Nanobody variants against Mini-ribonuclease 3

The binder, a nanobody, covers a mostly helical surface of Mini-ribonuclease 3 from the Terrabacteria group, taking in the N-terminus, a charged stretch of helix and a turn near the C-terminus. All structures and outcomes here are computed predictions, and none rests on a binding measurement.

Target sequence: MNTKLINIQVLALLGDAIYSLYIREKLIEVGYNDIEKIQKKQVEYVSAKGEVKALNYLIDNNLLTNDELDIVKRGRNYKNNSHPKNTDIITYKLSTGFESLLGDLYLNNNERLYEILNLIEVK

Starting binder: QVQLVESGGGLVQAGGTLKLSCAASGSISSLNEMAWYRQAPGKQRELVASITHLGFTNYADSVKGRFTISKDNAENTLYLRMNSLKPEDTAVYYCKAFRAVGVRYYVYWGQGTQVTVSS

A model of the two together, with the target as the first chain:
């Protein structure tokens, strides 16, 4: 099945879950063991601002292919009448682009998904 | 640890068909992704086709419509059915598997099987 035929918002929904799971697993790996600290710390990464920081790192360091950038643009450019109250529209659209990329790679290219995830530092 | 063994390669006339098999030493249902790559003499190894654990497939443009990737979880085997073969498809074909465990991931390669397409 071609992921280009899948609704970009569905890919973003999937990518949100994948990234949240990965970040939690990574925090446990680096030594976090307190639920309140993990919940607080993960927000630095899984919030829209945290996701945009990761996305900008990948873009600024030329770590994404043109095809991957196109997926990010599709998610970013999706027309939406609303966004979360505590997030500006630009940050929300960019985070949706990042999540769409992760969702696409989860379905279509798992190895590349993990290559990208491993480039994002979690401390 | 996963060992991969390819078979089904050989010599075939242009326009012919071959079916490659890749037998895994363990359950392929636990693998996140499997793929076929190929390497022609003097060229870099390139992706031919891939299949994820959810059944999503990718194909190189050069083989799209001619090749079909599939897997059989019960037999722990990955397949590549190659139709309408061309001399340009001549290469060593490699099986690849990808497994993720938490934040860690592992890649496994087979030793390859030769496919030669004569005109």
């Amino acid at each position: 099945m071609n992921t280009k035929l899948i609704n970009i918002q569905v890919l973003a929904l999937l990518g949100d879950a994948i990234y949240s799971l990965y970040i939690r697993e990574k925090l446990i790996e680096v030594g976090y063991n307190d639920i309140e600290k993990i919940q607080k710390k993960q927000v630095e990464y899984v919030s829209a601002k945290g996701e945009v920081k990761a996305l900008n790192y990948l873009i600024d360091n030329n770590l994404l292919t043109n095809d991957e950038l196109d997926i990010v643009k599709r998610g970013r450019n999706y027309k939406n009448n609303s966004h979360p109250k505590n997030t500006d529209i630009i940050t929300y659209k960019l985070s949706t682009g990042f999540e769409s990329l992760l969702g696409d790679l989860y379905l279509n290219n798992n190895e590349r998904l993990y290559e990208i995830l491993n480039l994002i530092e979690v401390k | 640890q996963v060992q991969l063994v390819e078979s089904g390669g050989g010599l075939v006339q242009a326009g012919g068909t071959l079916k490659l098999s890749c037998a895994a030493s363990g359950s392929i249902s636990s693998l996140n992704e499997m793929a076929w790559y190929r390497q022609a003499p003097g060229k870099q190894r390139e992706l031919v086709a891939s299949i994820t654990h959810l059944g999503f497939t990718n194909y190189a443009d050069s083989v799209k419509g001619r090749f079909t990737i599939s897997k059989d979880n019960a037999e722990n085997t990955l397949y590549l059915r190659m139709n309408s073969l061309k001399p340009e498809d001549t290469a060593v074909y490699y099986c690849k598997a990808f497994r993720a465990v938490g934040v860690r991931y592992y890649v496994y390669w087979g030793q390859g099987t030769q496919v030669t397409v004569s005109s």

Numbering runs sequentially along each chain, without an antibody numbering scheme. At the start, the binder's CDR1 meets target N109 to E111, CDR2 covers target M1, T3, I6, Y106 to N108 and N110, and CDR3 reaches from target N110, E111 and Y114 across to Y22, E25, K26 and E29. Every replacement is in the binder, and each variant is made from and compared with the reference, the best design so far.

1. A100W replaces a CDR3 alanine that rests against target Y114. According to the structural model, it sharply decreases binding. No reliable pose emerges, and a plausible reason is that the large indole cannot fit where a methyl group sat.

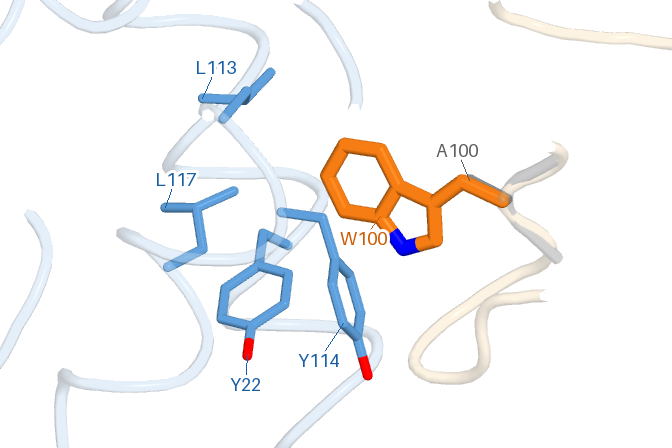
A100W near target Y22, L113, Y114 and L117, with the old side chain gray, the new one orange and target residues blue. In every panel, a dashed line is a polar contact in that particular model; a bond that most other predictions lack is treated as absent in the text.

2. V103R changes a CDR3 valine lying against target Y22, E25 and K26. The variant is predicted to engage the target far less tightly than the reference does. It has no dependable pose. Despite the nearby glutamates, arginine may be too long for this spot or be repelled by target K26.

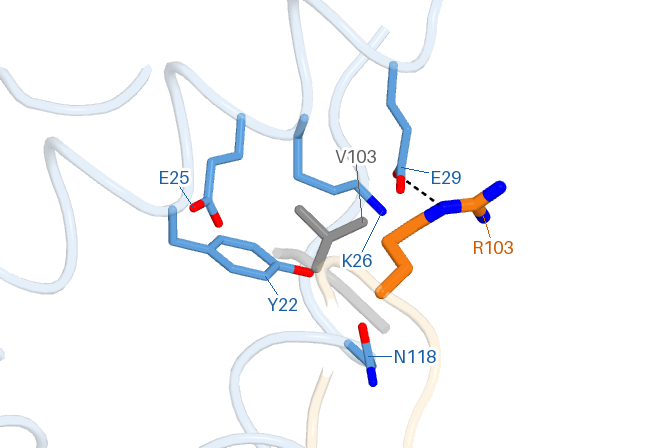
V103R with target Y22, E25, K26, E29 and N118.

3. S50N replaces a CDR2 serine that only grazes target N108. In this model, it appears to leave the binder better at binding, and the variant becomes the reference. The asparagine hydrogen-bonds to the backbone of target N108, probably because its longer side chain spans a gap that serine cannot.

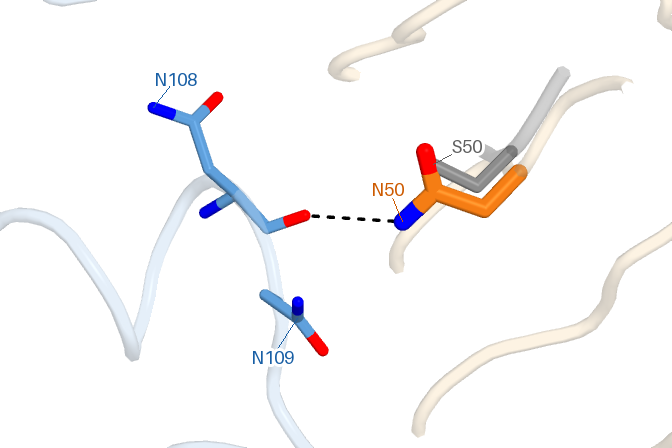
S50N with target N108 and N109.

4. F98K and Y105F alter two CDR3 aromatics: F98 lies against target N110, E111 and Y114, and Y105 against target Y114. With this pair, the binder is expected to bind much less avidly. The model cannot place the variant with confidence, so neither the contacts nor the pairing reveals which replacement is responsible.

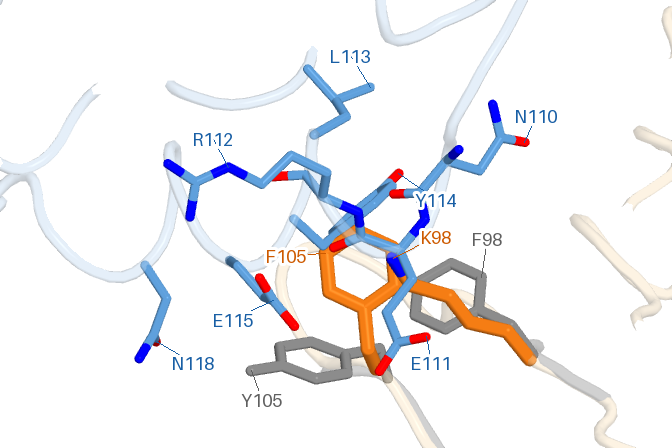
F98K and Y105F, laid onto the reference pose, near target N110, E111 and Y114.

5. F56A removes a CDR2 ring that sits against target M1, T3, I6 and L107. The structural model indicates decreased binding. Alanine only brushes target M1, L107 and N108, which suggests that this largely hydrophobic patch needs a bigger side chain to cover it.

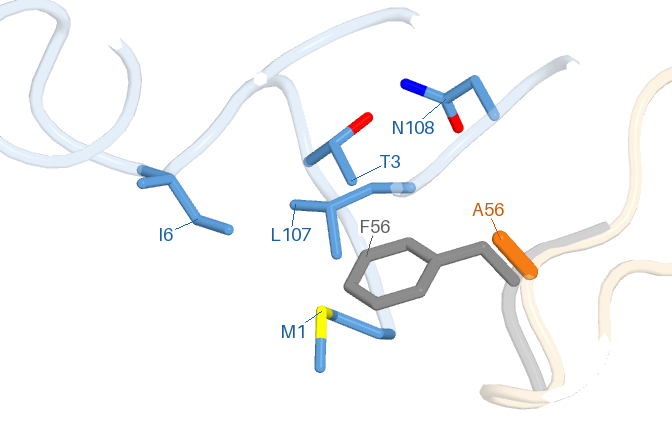
F56A with target M1, T3, I6, L107 and N108.

6. E33Q and F56Y are made together. In CDR1, E33 touches target N109 and N110 and hydrogen-bonds to the backbone of target N110 and E111, while F56 covers the hydrophobic patch. The variant is predicted to engage the target more tightly, and both replacements enter the reference.

Q33 hydrogen-bonds to target N109 and keeps the backbone bond to N110, though not to E111. Y56 touches the same residues as the phenylalanine. Elsewhere, binder T52 gains contact with target N110, the binder G102 backbone bonds to target Y114, and binder H53 stops packing against target Y106. Removing a negative charge near target E111 may help, but neither replacement is tested alone.

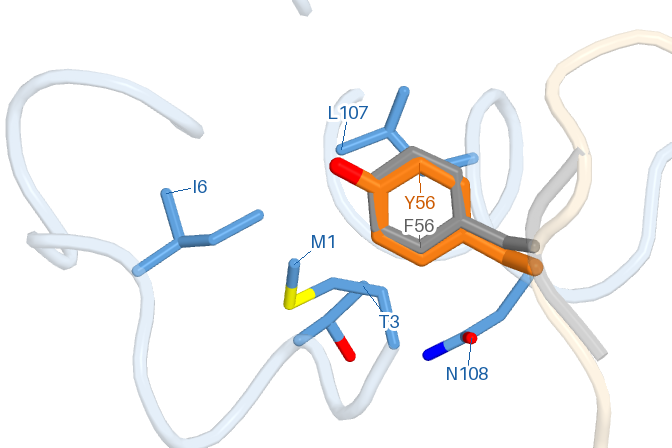
F56Y with target M1, T3, I6, L107 and N108.

7. L54H changes a CDR2 leucine that leans on target Y106. In this model, the binder appears no better or worse at binding, so the reference keeps leucine. Histidine touches target Y106 and L107, and either side chain seems able to supply the packing needed here.

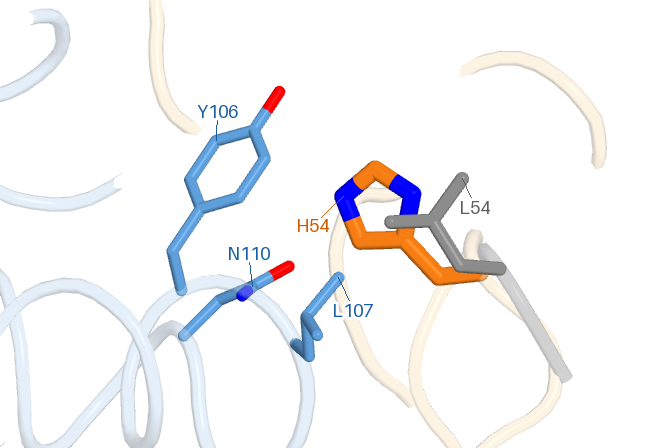
L54H with target Y106, L107 and N110.

8. F98W enlarges the ring that lies against target N110, E111 and Y114. With it, the binder may well bind less avidly, the model suggests. Tryptophan touches the same residues, so the contacts do not explain the loss, although crowding is possible.

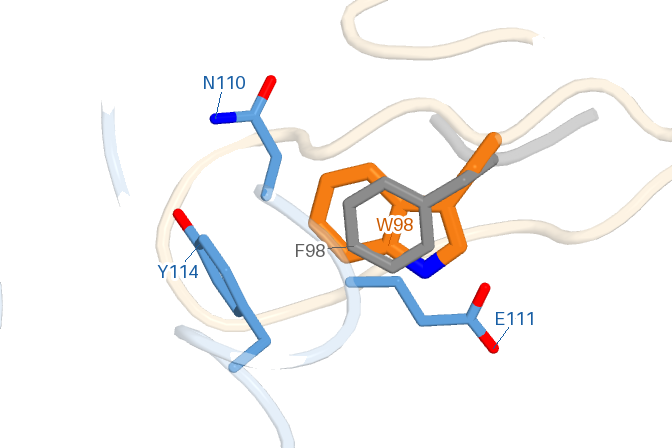
F98W with target N110, E111 and Y114.

9. T52S and T57I both fall in CDR2. T52 hydrogen-bonds to the backbone of target L107 and packs against target L107, N108 and N110, whereas T57 only skims target M1 and N108. According to the structural model, the pair greatly decreases binding.

S52 hardly reaches target L107, and I57 makes no lasting contact. Binder N50 and H53 lose their hydrogen bonds to target N108 and N110, though binder N32 gains one to N110. The threonine methyl at 52 may help seat the loop, but an effect of T57I cannot be excluded.

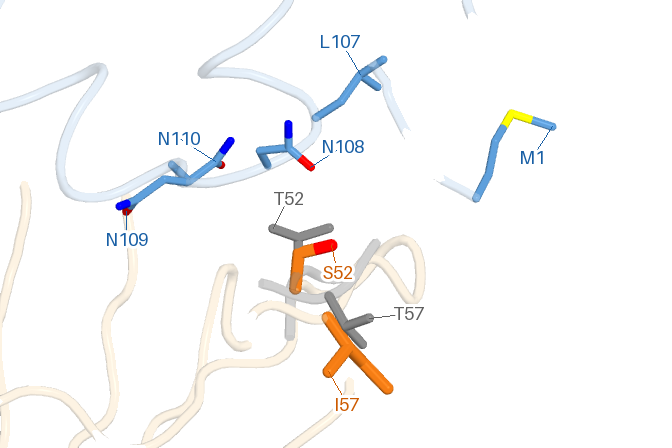
T52S and T57I with target M1 and L107 to N110.

10. Q33N shortens the side chain that bonds to target N109 and the N110 backbone, and A100I enlarges the one against target Y114. This variant is predicted to engage the target far less tightly than the reference does.

N33 retains only a faint contact with target N110, while I100 still touches target Y114. Binder N50 and T52 lose their bonds to the target backbone, and binder N32 loses its packing on target N110. New contacts from binder H53 and the V103 backbone evidently do not compensate. Too little reach at 33, too much bulk at 100, or both could displace the binder.

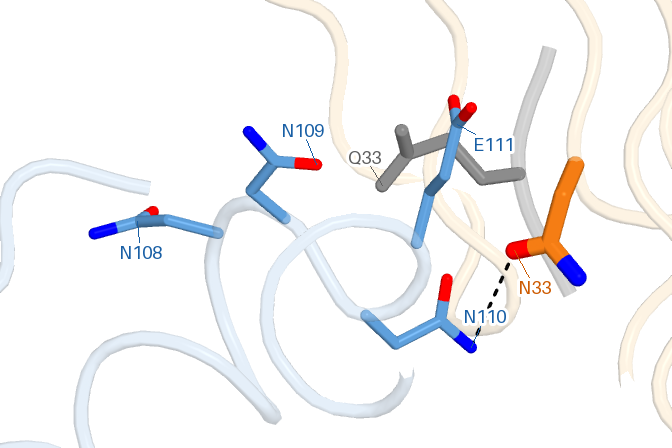
Q33N with target N108, N109, N110 and E111.

11. N50S removes the amide bonded to the target N108 backbone, and V103T changes the valine now lying against target Y22, E25, K26 and E29. In this model, the pair appears to leave binding about the same, and neither is kept.

S50 has no stable contact. T103, similar in shape to valine, keeps most of the packing and hydrogen-bonds to target E29. Binder Q33 gains a bond to the target E111 backbone, while the T52 and G102 contacts gained in variant 6 disappear. Gains and losses may cancel.

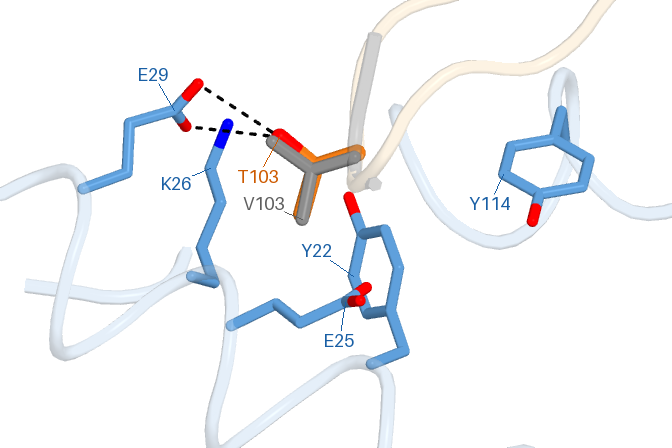
V103T with target Y22, E25, K26, E29 and Y114.

12. Q33L puts a hydrocarbon in place of the amide bonded to target N109 and the N110 backbone. With it, the binder is expected to bind much less avidly. Leucine still touches target N109 but forms neither hydrogen bond, and binder T52 and H53 lose contacts with target N110. This polar turn appears to need a hydrogen-bonding partner at 33.

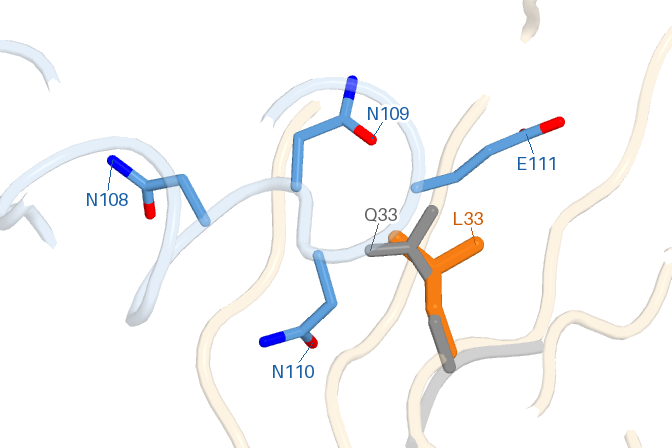
Q33L with target N108, N109, N110 and E111.

13. N58V replaces a CDR2 asparagine resting on target N108, and F98H changes the ring against target N110, E111 and Y114. The structural model points to a large decrease in binding. No trustworthy pose is found, so the cause is unresolved and could lie at either position.

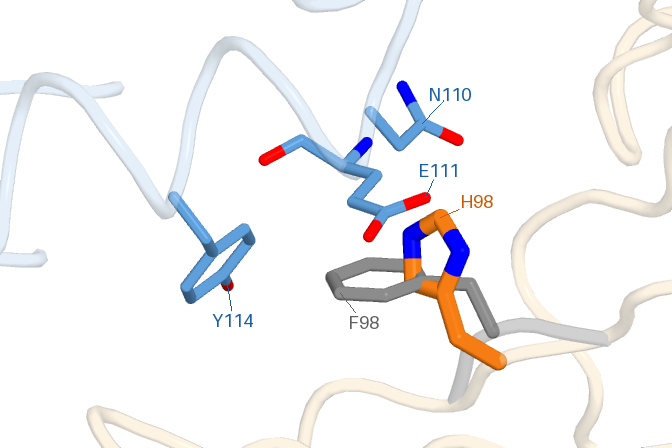
F98H, laid onto the reference pose, with target N110, E111 and Y114.

14. Y56F restores phenylalanine against target M1, T3, I6 and L107, and F98G removes the ring against target N110, E111 and Y114. The variant is predicted to engage the target more tightly, and it becomes the reference.

F56 covers the same patch, and G98 makes no sustained contact. Binder Y105 now reaches target N110, binder H53 regains target Y106, and binder R104 comes close to the like-charged target K26. The T52 and G102 contacts gained in variant 6 are lost. Glycine may let CDR3 settle differently, with Y105 taking over some of the ring's role, but its effect is not separated from that of Y56F.

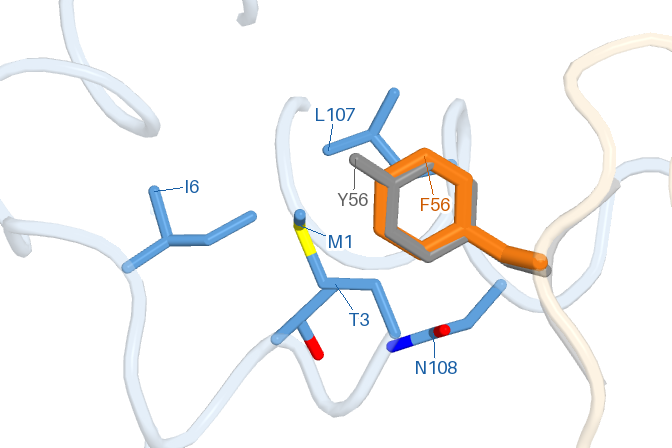
Y56F with target M1, T3, I6, L107 and N108.

15. F56G strips the side chain from the hydrophobic patch, and K96R changes the CDR3 lysine that forms a salt bridge with target E111. In this model, the binder appears worse at binding. R96 keeps the salt bridge, while G56 makes only glancing contact with target M1, L107 and N108. The resemblance to F56A makes the missing ring the likelier cause.

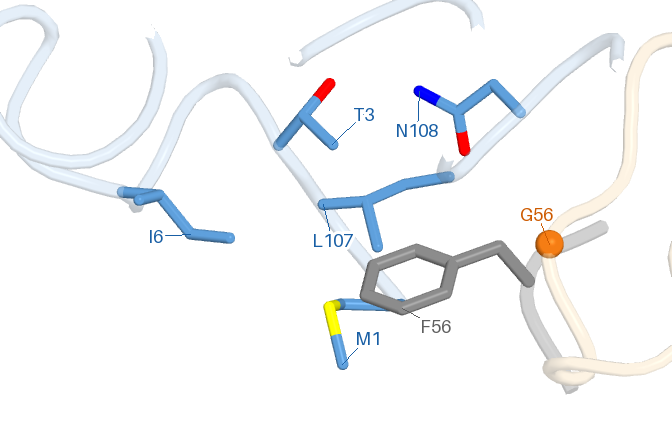
F56G with target M1, T3, I6, L107 and N108.

16. V107I extends a CDR3 valine that scarcely contacts target E111. With it, the binder is expected to bind much as before, and the reference stands. Isoleucine is equally peripheral, which probably explains the result, and binder R104 is no longer close to target K26.

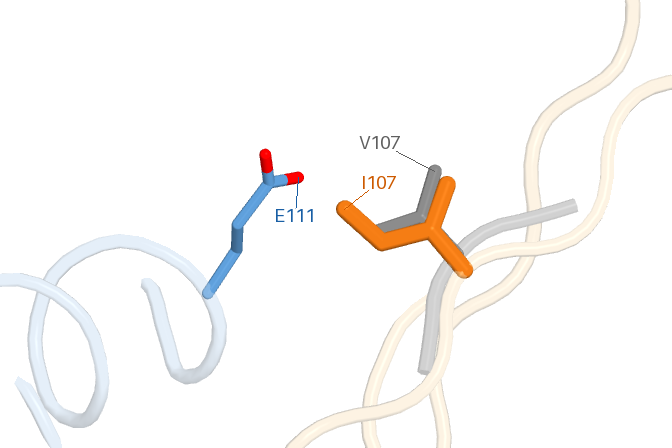
V107I with target E111.

The best design overall is variant 14, which differs from the start by E33Q, S50N and F98G. It has a confidently modelled interface and is predicted to bind far better than the starting binder.

Final binder: QVQLVESGGGLVQAGGTLKLSCAASGSISSLNQMAWYRQAPGKQRELVANITHLGFTNYADSVKGRFTISKDNAENTLYLRMNSLKPEDTAVYYCKAGRAVGVRYYVYWGQGTQVTVSS

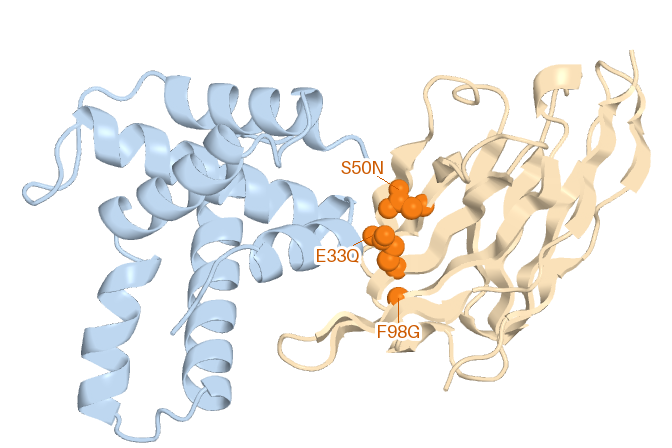
The final complex, with the target pale blue, the binder pale orange and side chains that differ from the start as orange spheres.

The predictions favor a binder that hydrogen-bonds along the target's L107 to N110 turn, much of it to backbone atoms. Binder Q33, N50, T52, H53 and N58 form this network. Position 33 appears to need both polarity and reach, and position 50 benefits from an amide. The hydrophobic patch at target M1, T3, I6 and L107 favors an aromatic ring at binder 56.

In CDR3, the favored design has compact residues at 100 and 103, Y105 against target Y114, and salt bridges from K96 and R104 to target E111 and E29. Glycine at 98 is favored at least alongside F56, while binder positions 54 and 107 tolerate the replacements tried. The predictions argue against leucine at 33, very small residues at 56, tryptophan at 98 or 100, and arginine at 103.